The surface followed here is a patch of the target built mostly from β-strands, edged by loops, with one helix contributing a phenylalanine. It mixes greasy side chains with polar asparagines and acidic glutamates, so a binder has to satisfy both kinds of chemistry. The target is a predicted thioesterase from Clostridium kluyveri, and the binder is a nanobody, a single antibody domain that reaches its partner mainly through three loops, CDR1, CDR2 and CDR3.

Target sequence: MDYKKLIEKRNKPGDFATDIGVKILEIREGYACGELLIKKVHINPINAVHGGVIFTFADMVGASSTAFCENRVATLNGTINFLNAAIGVEKLIAEASVIKHGKNTMVVNVNITDEKETFVASTTFTYYILKKMKITFEDEN

Starting nanobody sequence: QVQLQESGGGLVQAGGSLRLSCAVSGIDFDGAWLYWYRQAPGKQRELVAIIDKKGRIGYADSAKGRFTISRDNTKNTVYLQMDNLKPEDTAVYYCNAQSSSGSYWGQGTQVTVSS

Residues were numbered sequentially along each chain. On the target, the greasy part of the patch comprised F68, L83, V98, I99 and F119; N81, N84, N109 and N111 supplied amides, and E29, E95 and E117 supplied negative charge. Structures and outcomes alike were computed, not measured: each effect on binding was inferred from how favorably a structure prediction model rated the modelled interface. The starting nanobody was the first baseline. The model could not place it on the target with confidence, so its contacts were treated as unknown.

The first substitution was I57→L, in CDR2 of the binder. In our computational screen it was predicted to leave binding about unchanged, and the baseline stayed as it was. Neither the isoleucine nor the leucine had a reliably modelled position, so no contact could be compared. Both are greasy, uncharged side chains of the same size, differing only in where they branch, which may be why the exchange mattered so little.

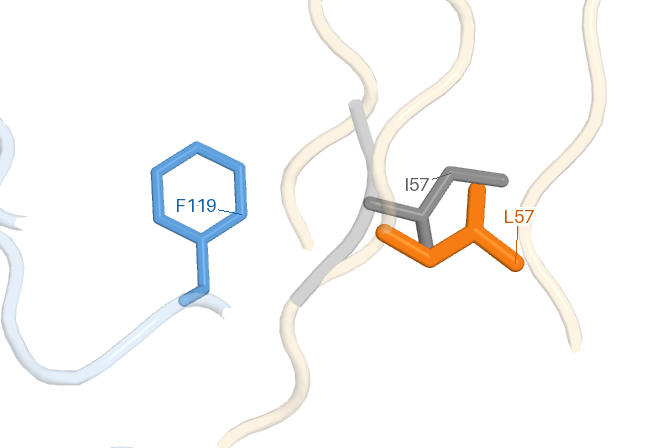
Close-up of I57→L, with the old side chain in gray, the new one in orange and target residue F119 in blue. Throughout, dashed lines are the polar contacts of just the one model drawn; some don't hold up in repeat predictions, and the text doesn't count them.

Next came Y35→S/S100→E, pairing a CDR1 change with one in CDR3. Against the baseline, this mutant lost on predicted affinity, and it was set aside. Position 35 went from a large aromatic ring to a small hydroxyl side chain, while position 100 gained a negative charge. Neither the old nor the new contacts were modelled reliably. Loss of the ring's bulk could have contributed, but the two changes were made together and the cost could not be divided between them.

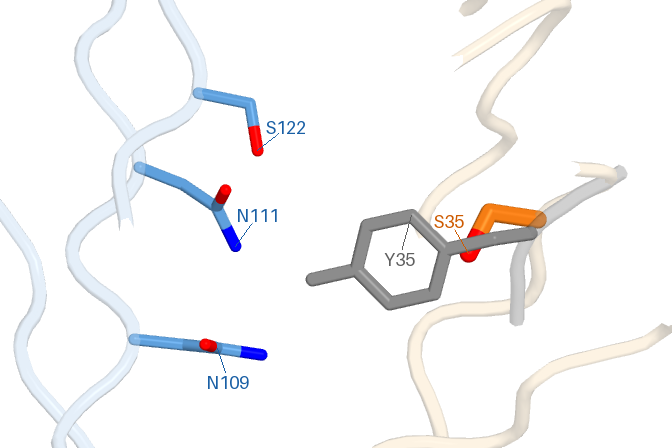
Close-up of Y35→S, with target residues N109, N111 and S122 drawn.

The following mutant, G58→A/Y59→D, altered two neighboring residues in CDR2. Predicted change in binding: a decrease, so the baseline was kept. Alanine adds only a methyl group to glycine, whereas aspartate replaces an aromatic ring with a short, charged side chain. The acid may have been unwelcome beside a target patch that already carries glutamates. That remained an inference, because no dependable contacts were available and neither substitution had been tested alone.

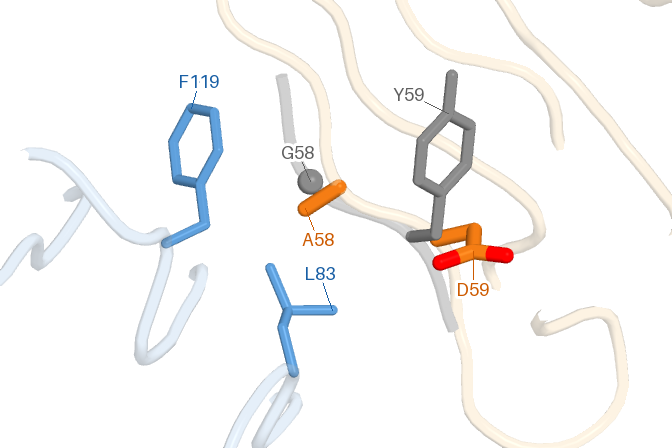
Close-up of G58→A and Y59→D, with target residues L83 and F119 drawn.

R56→K/Y59→D stayed within CDR2. In the binder, compared with the baseline, this pair produced looser predicted binding, and it was not carried forward. Lysine kept the positive charge at position 56 but not arginine's broad, flat end group; position 59 again exchanged a ring for an acid. The contacts of both residues were uncertain before and after. The new negative charge was again a plausible burden, though the lysine could equally have contributed.

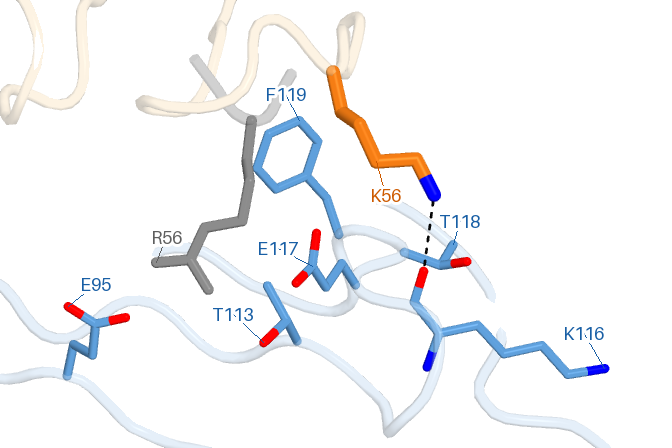
Close-up of R56→K, with target residues E95, T113, K116, E117, T118 and F119 drawn.

Y35→T/I57→Y then combined CDR1 with CDR2. Applied to the baseline, it was predicted to disfavor binding, and the baseline did not move. The pair removed an aromatic ring at position 35 and introduced one at position 57. With no trustworthy placement for either residue, the model gave no contact-level explanation. The result would fit a need for the ring at 35 rather than merely somewhere in the loops, but the tyrosine at 57 may have done harm of its own.

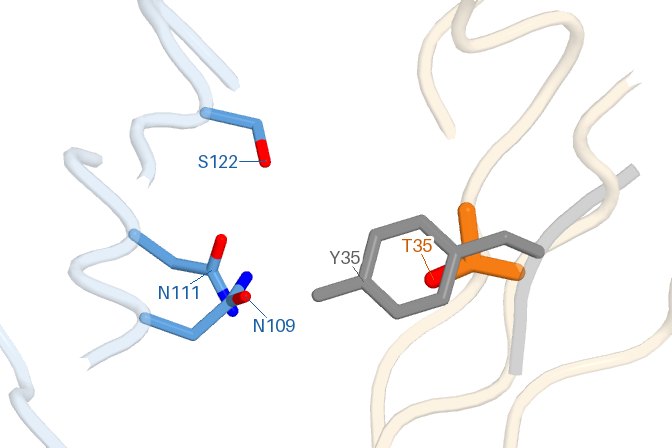
Close-up of Y35→T, with target residues N109, N111 and S122 drawn.

A single CDR2 substitution followed, R56→N. When it was introduced, what we saw was looser predicted binding, and the mutant was dropped. Arginine is long and positively charged; asparagine is short and neutral, though still polar. No confident contacts were modelled for either, but only one residue had changed, so the predicted loss belonged to this exchange. Losing positive charge near an acidic part of the target was a reasonable explanation.

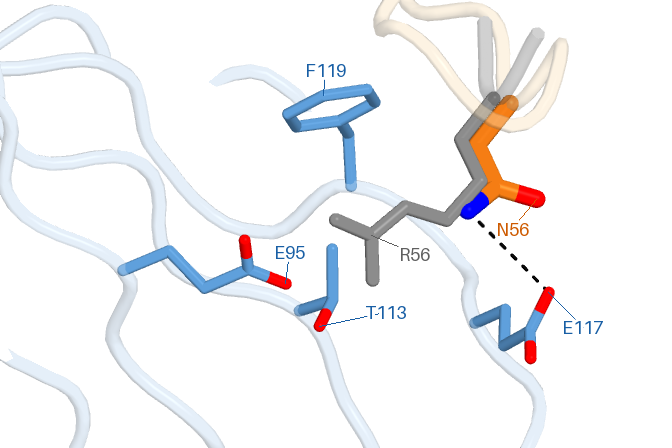
Close-up of R56→N, with target residues E95, T113, E117 and F119 drawn.

Y35→T/I57→K revisited CDR1 and CDR2 together. In our computational screen it was predicted to weaken binding, leaving the baseline in place. Threonine kept a hydroxyl at position 35 but not the tyrosine's ring or reach, and lysine put a charge where a greasy side chain had been. Contacts were unresolved on both sides of the comparison. The shorter residue at 35 may have been part of the problem, but how much came from position 57 could not be told.

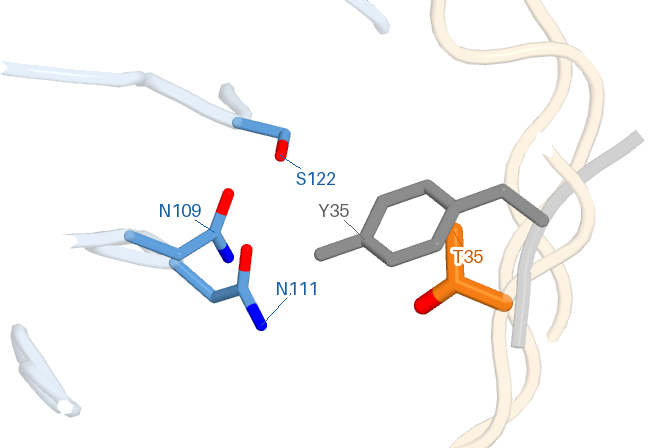
Close-up of Y35→T, with target residues N109, N111 and S122 drawn.

R56→F/S99→E joined a CDR2 change to one in CDR3. Against the baseline, the mutant lost on predicted affinity and went no further. Phenylalanine offers bulk and aromaticity at position 56 but no charge, while glutamate adds a negative charge at position 99. Neither position had reliable contacts in either design. Together the substitutions made the loops more acidic overall, which may suit a glutamate-bearing surface poorly, but the effect could not be assigned to one of them.

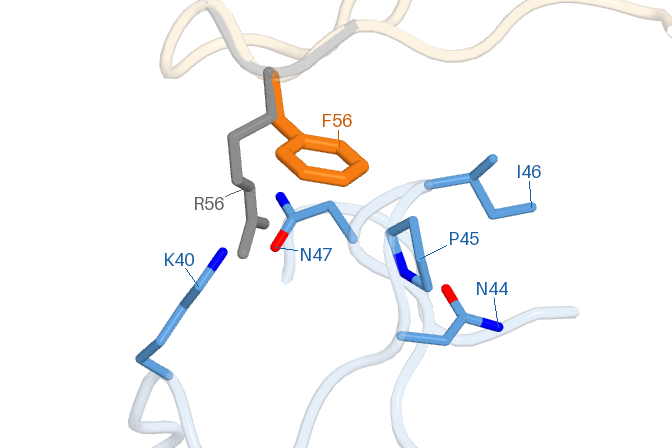
Close-up of R56→F, with the old binder laid onto the new pose and target residues K40, N44, P45, I46 and N47 drawn.

W33→Y/G58→S touched CDR1 and CDR2. Predicted change in binding: a decrease, and the baseline was retained. Tyrosine is a smaller aromatic than tryptophan and brings a hydroxyl; serine adds a small polar group where glycine had no side chain. Both swaps were modest in size, and the model offered no dependable contacts for any of the four residues. The cause was therefore left open, beyond the possibility that added polarity did not help.

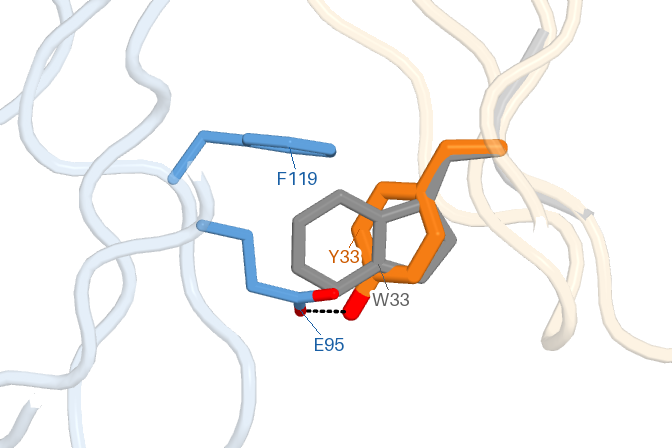
Close-up of W33→Y, with the old binder laid onto the new pose and target residues E95 and F119 drawn.

The next substitution, Q98→L, stood alone in CDR3. In the binder, compared with the baseline, it produced looser predicted binding and was discarded. Glutamine and leucine are broadly similar in size, but leucine cannot hydrogen bond through its side chain. No contact was confidently modelled before or after. Since nothing else had changed, the loss was tied to this position, and the missing amide was the simplest candidate on a surface that itself displays asparagines.

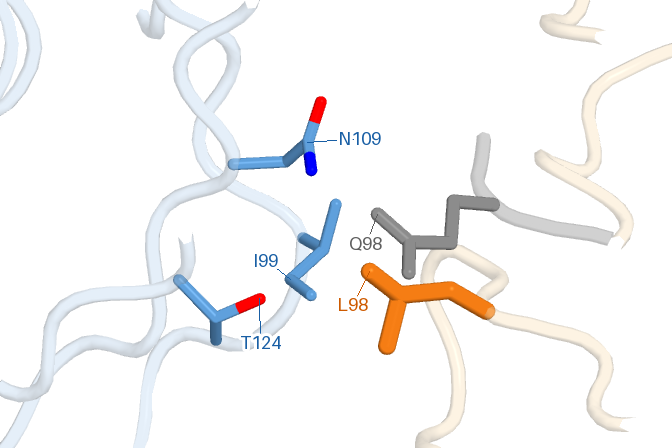
Close-up of Q98→L, with target residues I99, N109 and T124 drawn.

R56→S was another single change in CDR2. Applied to the baseline, it was predicted to disfavor binding, and the arginine was kept. Serine is small and neutral, so the substitution removed length and positive charge at once. The poses were again too uncertain to show which target residues were involved. The outcome agreed with that of R56→N, the other neutral polar replacement tried alone, and supported the idea that polarity by itself was not enough here.

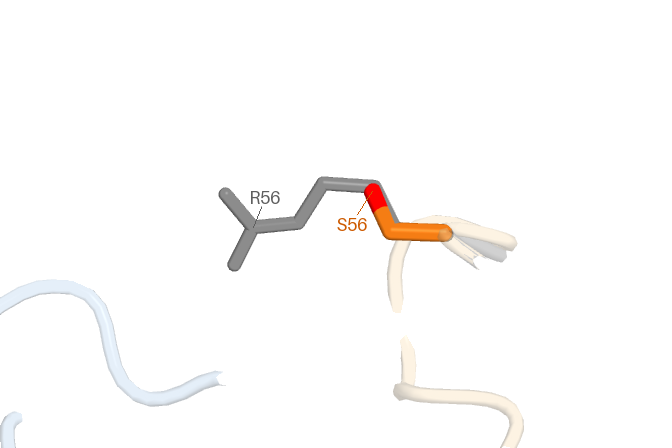
Close-up of R56→S, with the old binder laid onto the new pose and no target residue close enough to be drawn.

W33→E/Y59→H paired CDR1 with CDR2. When it was introduced, what we saw was looser predicted binding, so the baseline stood. Glutamate replaced a large greasy ring system with a negative charge, and histidine replaced tyrosine with a smaller, more polar ring. Neither position had contacts that could be trusted. Repulsion between the new acid and the target's glutamates was plausible, although the change at position 59 prevented a clean assignment.

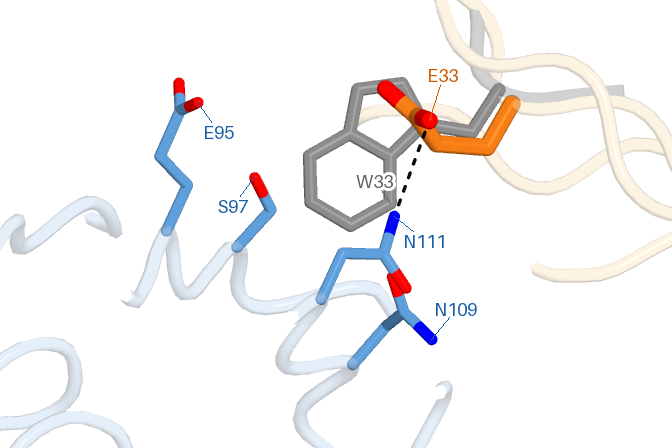
Close-up of W33→E, with target residues E95, S97, N109 and N111 drawn.

D52→R/Q98→M linked CDR2 and CDR3. In our computational screen it was predicted to weaken binding, and it was not adopted. Position 52 reversed its charge and grew much larger; position 98 exchanged an amide for a flexible, greasy side chain. Contacts were unresolved in both designs. Loss of the amide at 98 was consistent with the result for Q98→L, but the drastic change at 52 could have been responsible instead.

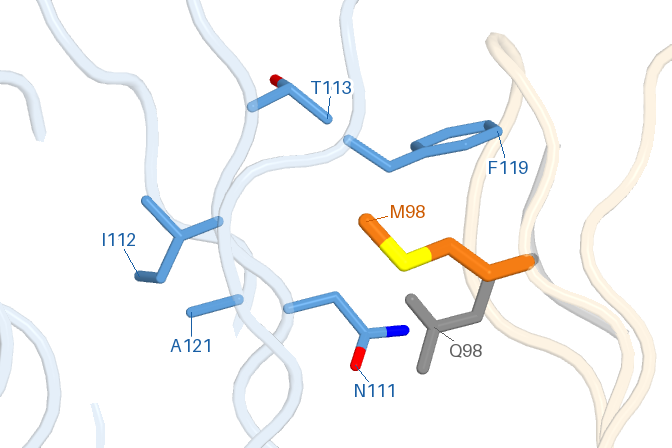
Close-up of Q98→M, with the old binder laid onto the new pose and target residues N111, I112, T113, F119 and A121 drawn.

G102→Y was a single substitution in CDR3. Against the baseline, this mutant won on predicted affinity and became the new baseline. Glycine's earlier contacts were unknown, but Y102 was modelled with a backbone-to-backbone hydrogen bond to target I99. That bond does not involve the tyrosine ring, so the contacts did not directly explain why the new side chain helped. Tyrosine is less flexible in its backbone than glycine, which may have favored a steadier loop.

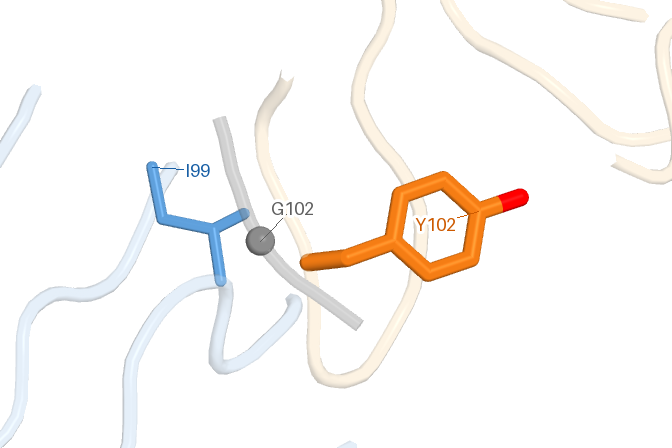
Close-up of G102→Y, with target residue I99 drawn.

W33→I/S101→L was built on that design. Predicted change in binding: a large increase, and the pair was carried forward. In CDR1, W33 had only grazed target N111, and I33 did the same. In CDR3, S101 had made slight contact with V98 and I99; L101 instead packed against F68 and V98 and formed a backbone-to-backbone hydrogen bond with V98. Binder Q98 also gained packing against N109. Greasy bulk at 101 matched its greasy neighbors, a likely contribution, though the pair was never separated.

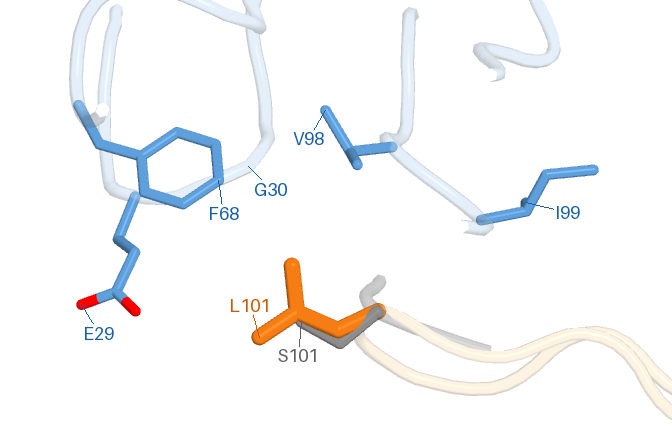
Close-up of S101→L, with target residues E29, G30, F68, V98 and I99 drawn.

R56→K was then tried alone on the improved baseline. In the binder, compared with that baseline, it produced much looser predicted binding and was rejected. Here the contacts were clear: R56 had formed a salt bridge with target E95 and packed against E117 and F119, whereas K56 kept only the packing on E117. Binder L47 gained packing on L83, without rescuing the prediction. Lysine is also positively charged, so charge alone apparently could not replace arginine's larger, flatter end group.

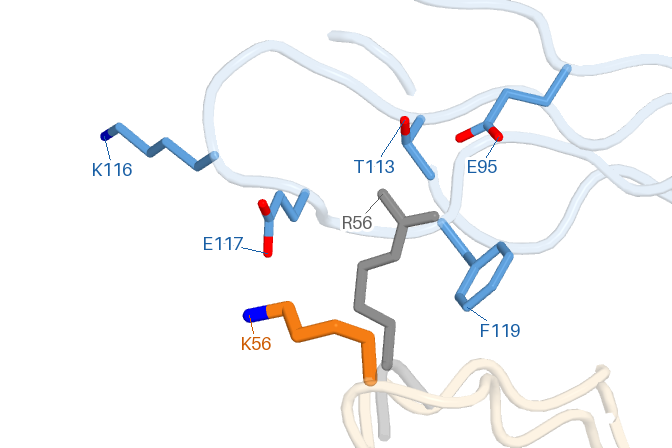
Close-up of R56→K, with target residues E95, T113, K116, E117 and F119 drawn.

R56→S/S103→G changed CDR2 and CDR3. Applied to the baseline, it was predicted to disfavor binding strongly, and the baseline was unchanged. R56 had held its salt bridge to E95 and its packing on E117 and F119; S103 had packed on I99 and shared a backbone-to-backbone hydrogen bond with it. Neither replacement had a reliable position. Serine cannot supply arginine's charge, a probable part of the loss, but the contribution of glycine at 103 was not isolated.

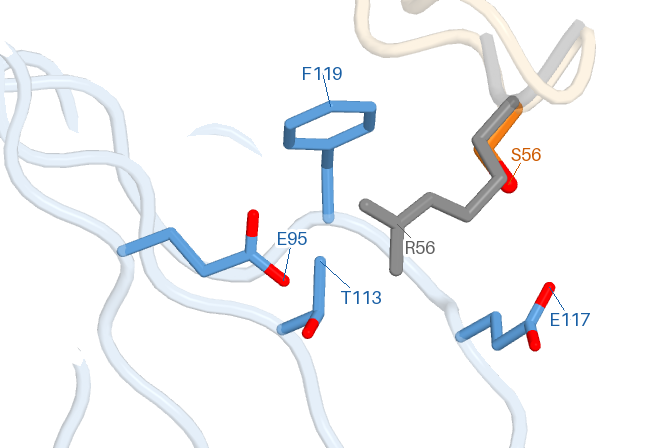
Close-up of R56→S, with target residues E95, T113, E117 and F119 drawn.

G58→A/L101→M adjusted CDR2 and CDR3. When it was introduced, what we saw was tighter predicted binding, and the mutant became the baseline. G58 had made only marginal contact with target L83 and F119; A58 packed against both. M101 preserved L101's packing on F68 and V98 and its backbone-to-backbone hydrogen bond with V98. The added methyl group at 58 offered a plausible source of the gain, but the methionine could also have contributed.

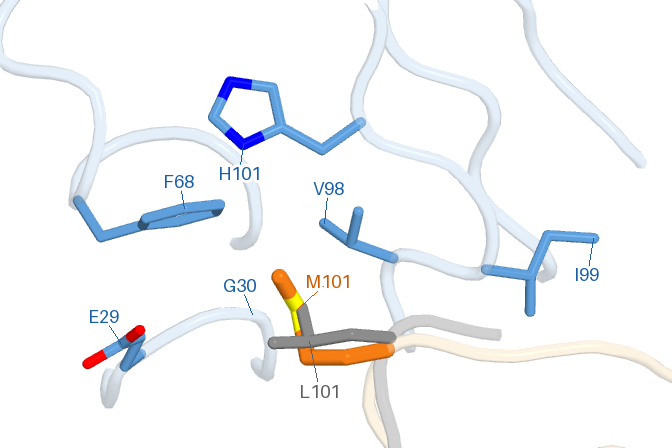
Close-up of L101→M, with target residues E29, G30, F68, V98, I99 and H101 drawn.

That last mutant was the overall best, predicted to bind far better than the starting nanobody and now placed with confidence. It carried W33→I, G58→A, S101→M and G102→Y relative to the start.

Final nanobody sequence: QVQLQESGGGLVQAGGSLRLSCAVSGIDFDGAILYWYRQAPGKQRELVAIIDKKGRIAYADSAKGRFTISRDNTKNTVYLQMDNLKPEDTAVYYCNAQSSMYSYWGQGTQVTVSS

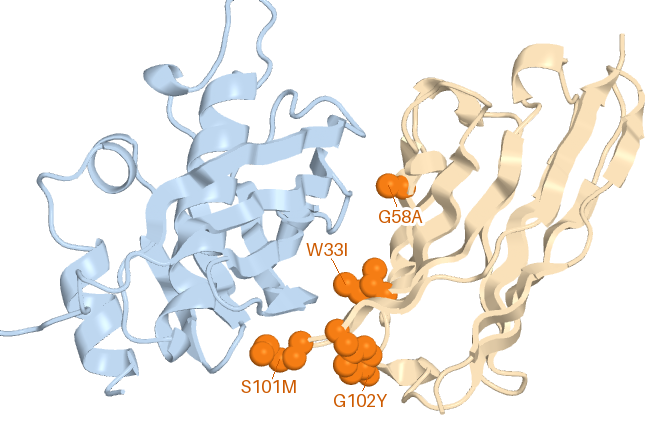
The whole final complex, with the target in pale blue, the binder in pale orange and the side chains that differ from the start shown as orange spheres.

What the predictions favored was a binder that joined a charged anchor to close greasy packing. R56 was the clearest anchor: lysine, asparagine and serine each lost when tried alone, and the final model kept arginine's salt bridge to E95 and its packing on E117 and F119. Around it, D52 and I50 packed on F119, while A58 filled space beside L83 and F119. Position 58 appeared to suit a very small greasy residue, although alanine won only in company and had lost beside Y59→D.

In CDR3, position 101 favored a greasy side chain, leucine or methionine, against F68 and V98. Q98 packed on I99 and N109, and its amide was worth keeping: leucine lost alone, and methionine lost in a pair. Tyrosine at 102 helped by itself, for reasons the contacts left unclear. S103 packed on I99, but the case against glycine there was confounded by the loss of R56.

Y35 hydrogen bonded to N109 and N111, giving a reason to keep its ring and hydroxyl together; serine and threonine lost there, always with partners. In the framework, L47 packed on N81, and the side chain of K64 hydrogen bonded to the backbone of L83. Position 33 tolerated isoleucine within a successful pair, so tryptophan was not essential. The main things to avoid were replacing R56 and, more tentatively, adding acids near the target's glutamates: mutants with a new acid at 33, 59, 99 or 100 all lost, but never as single substitutions.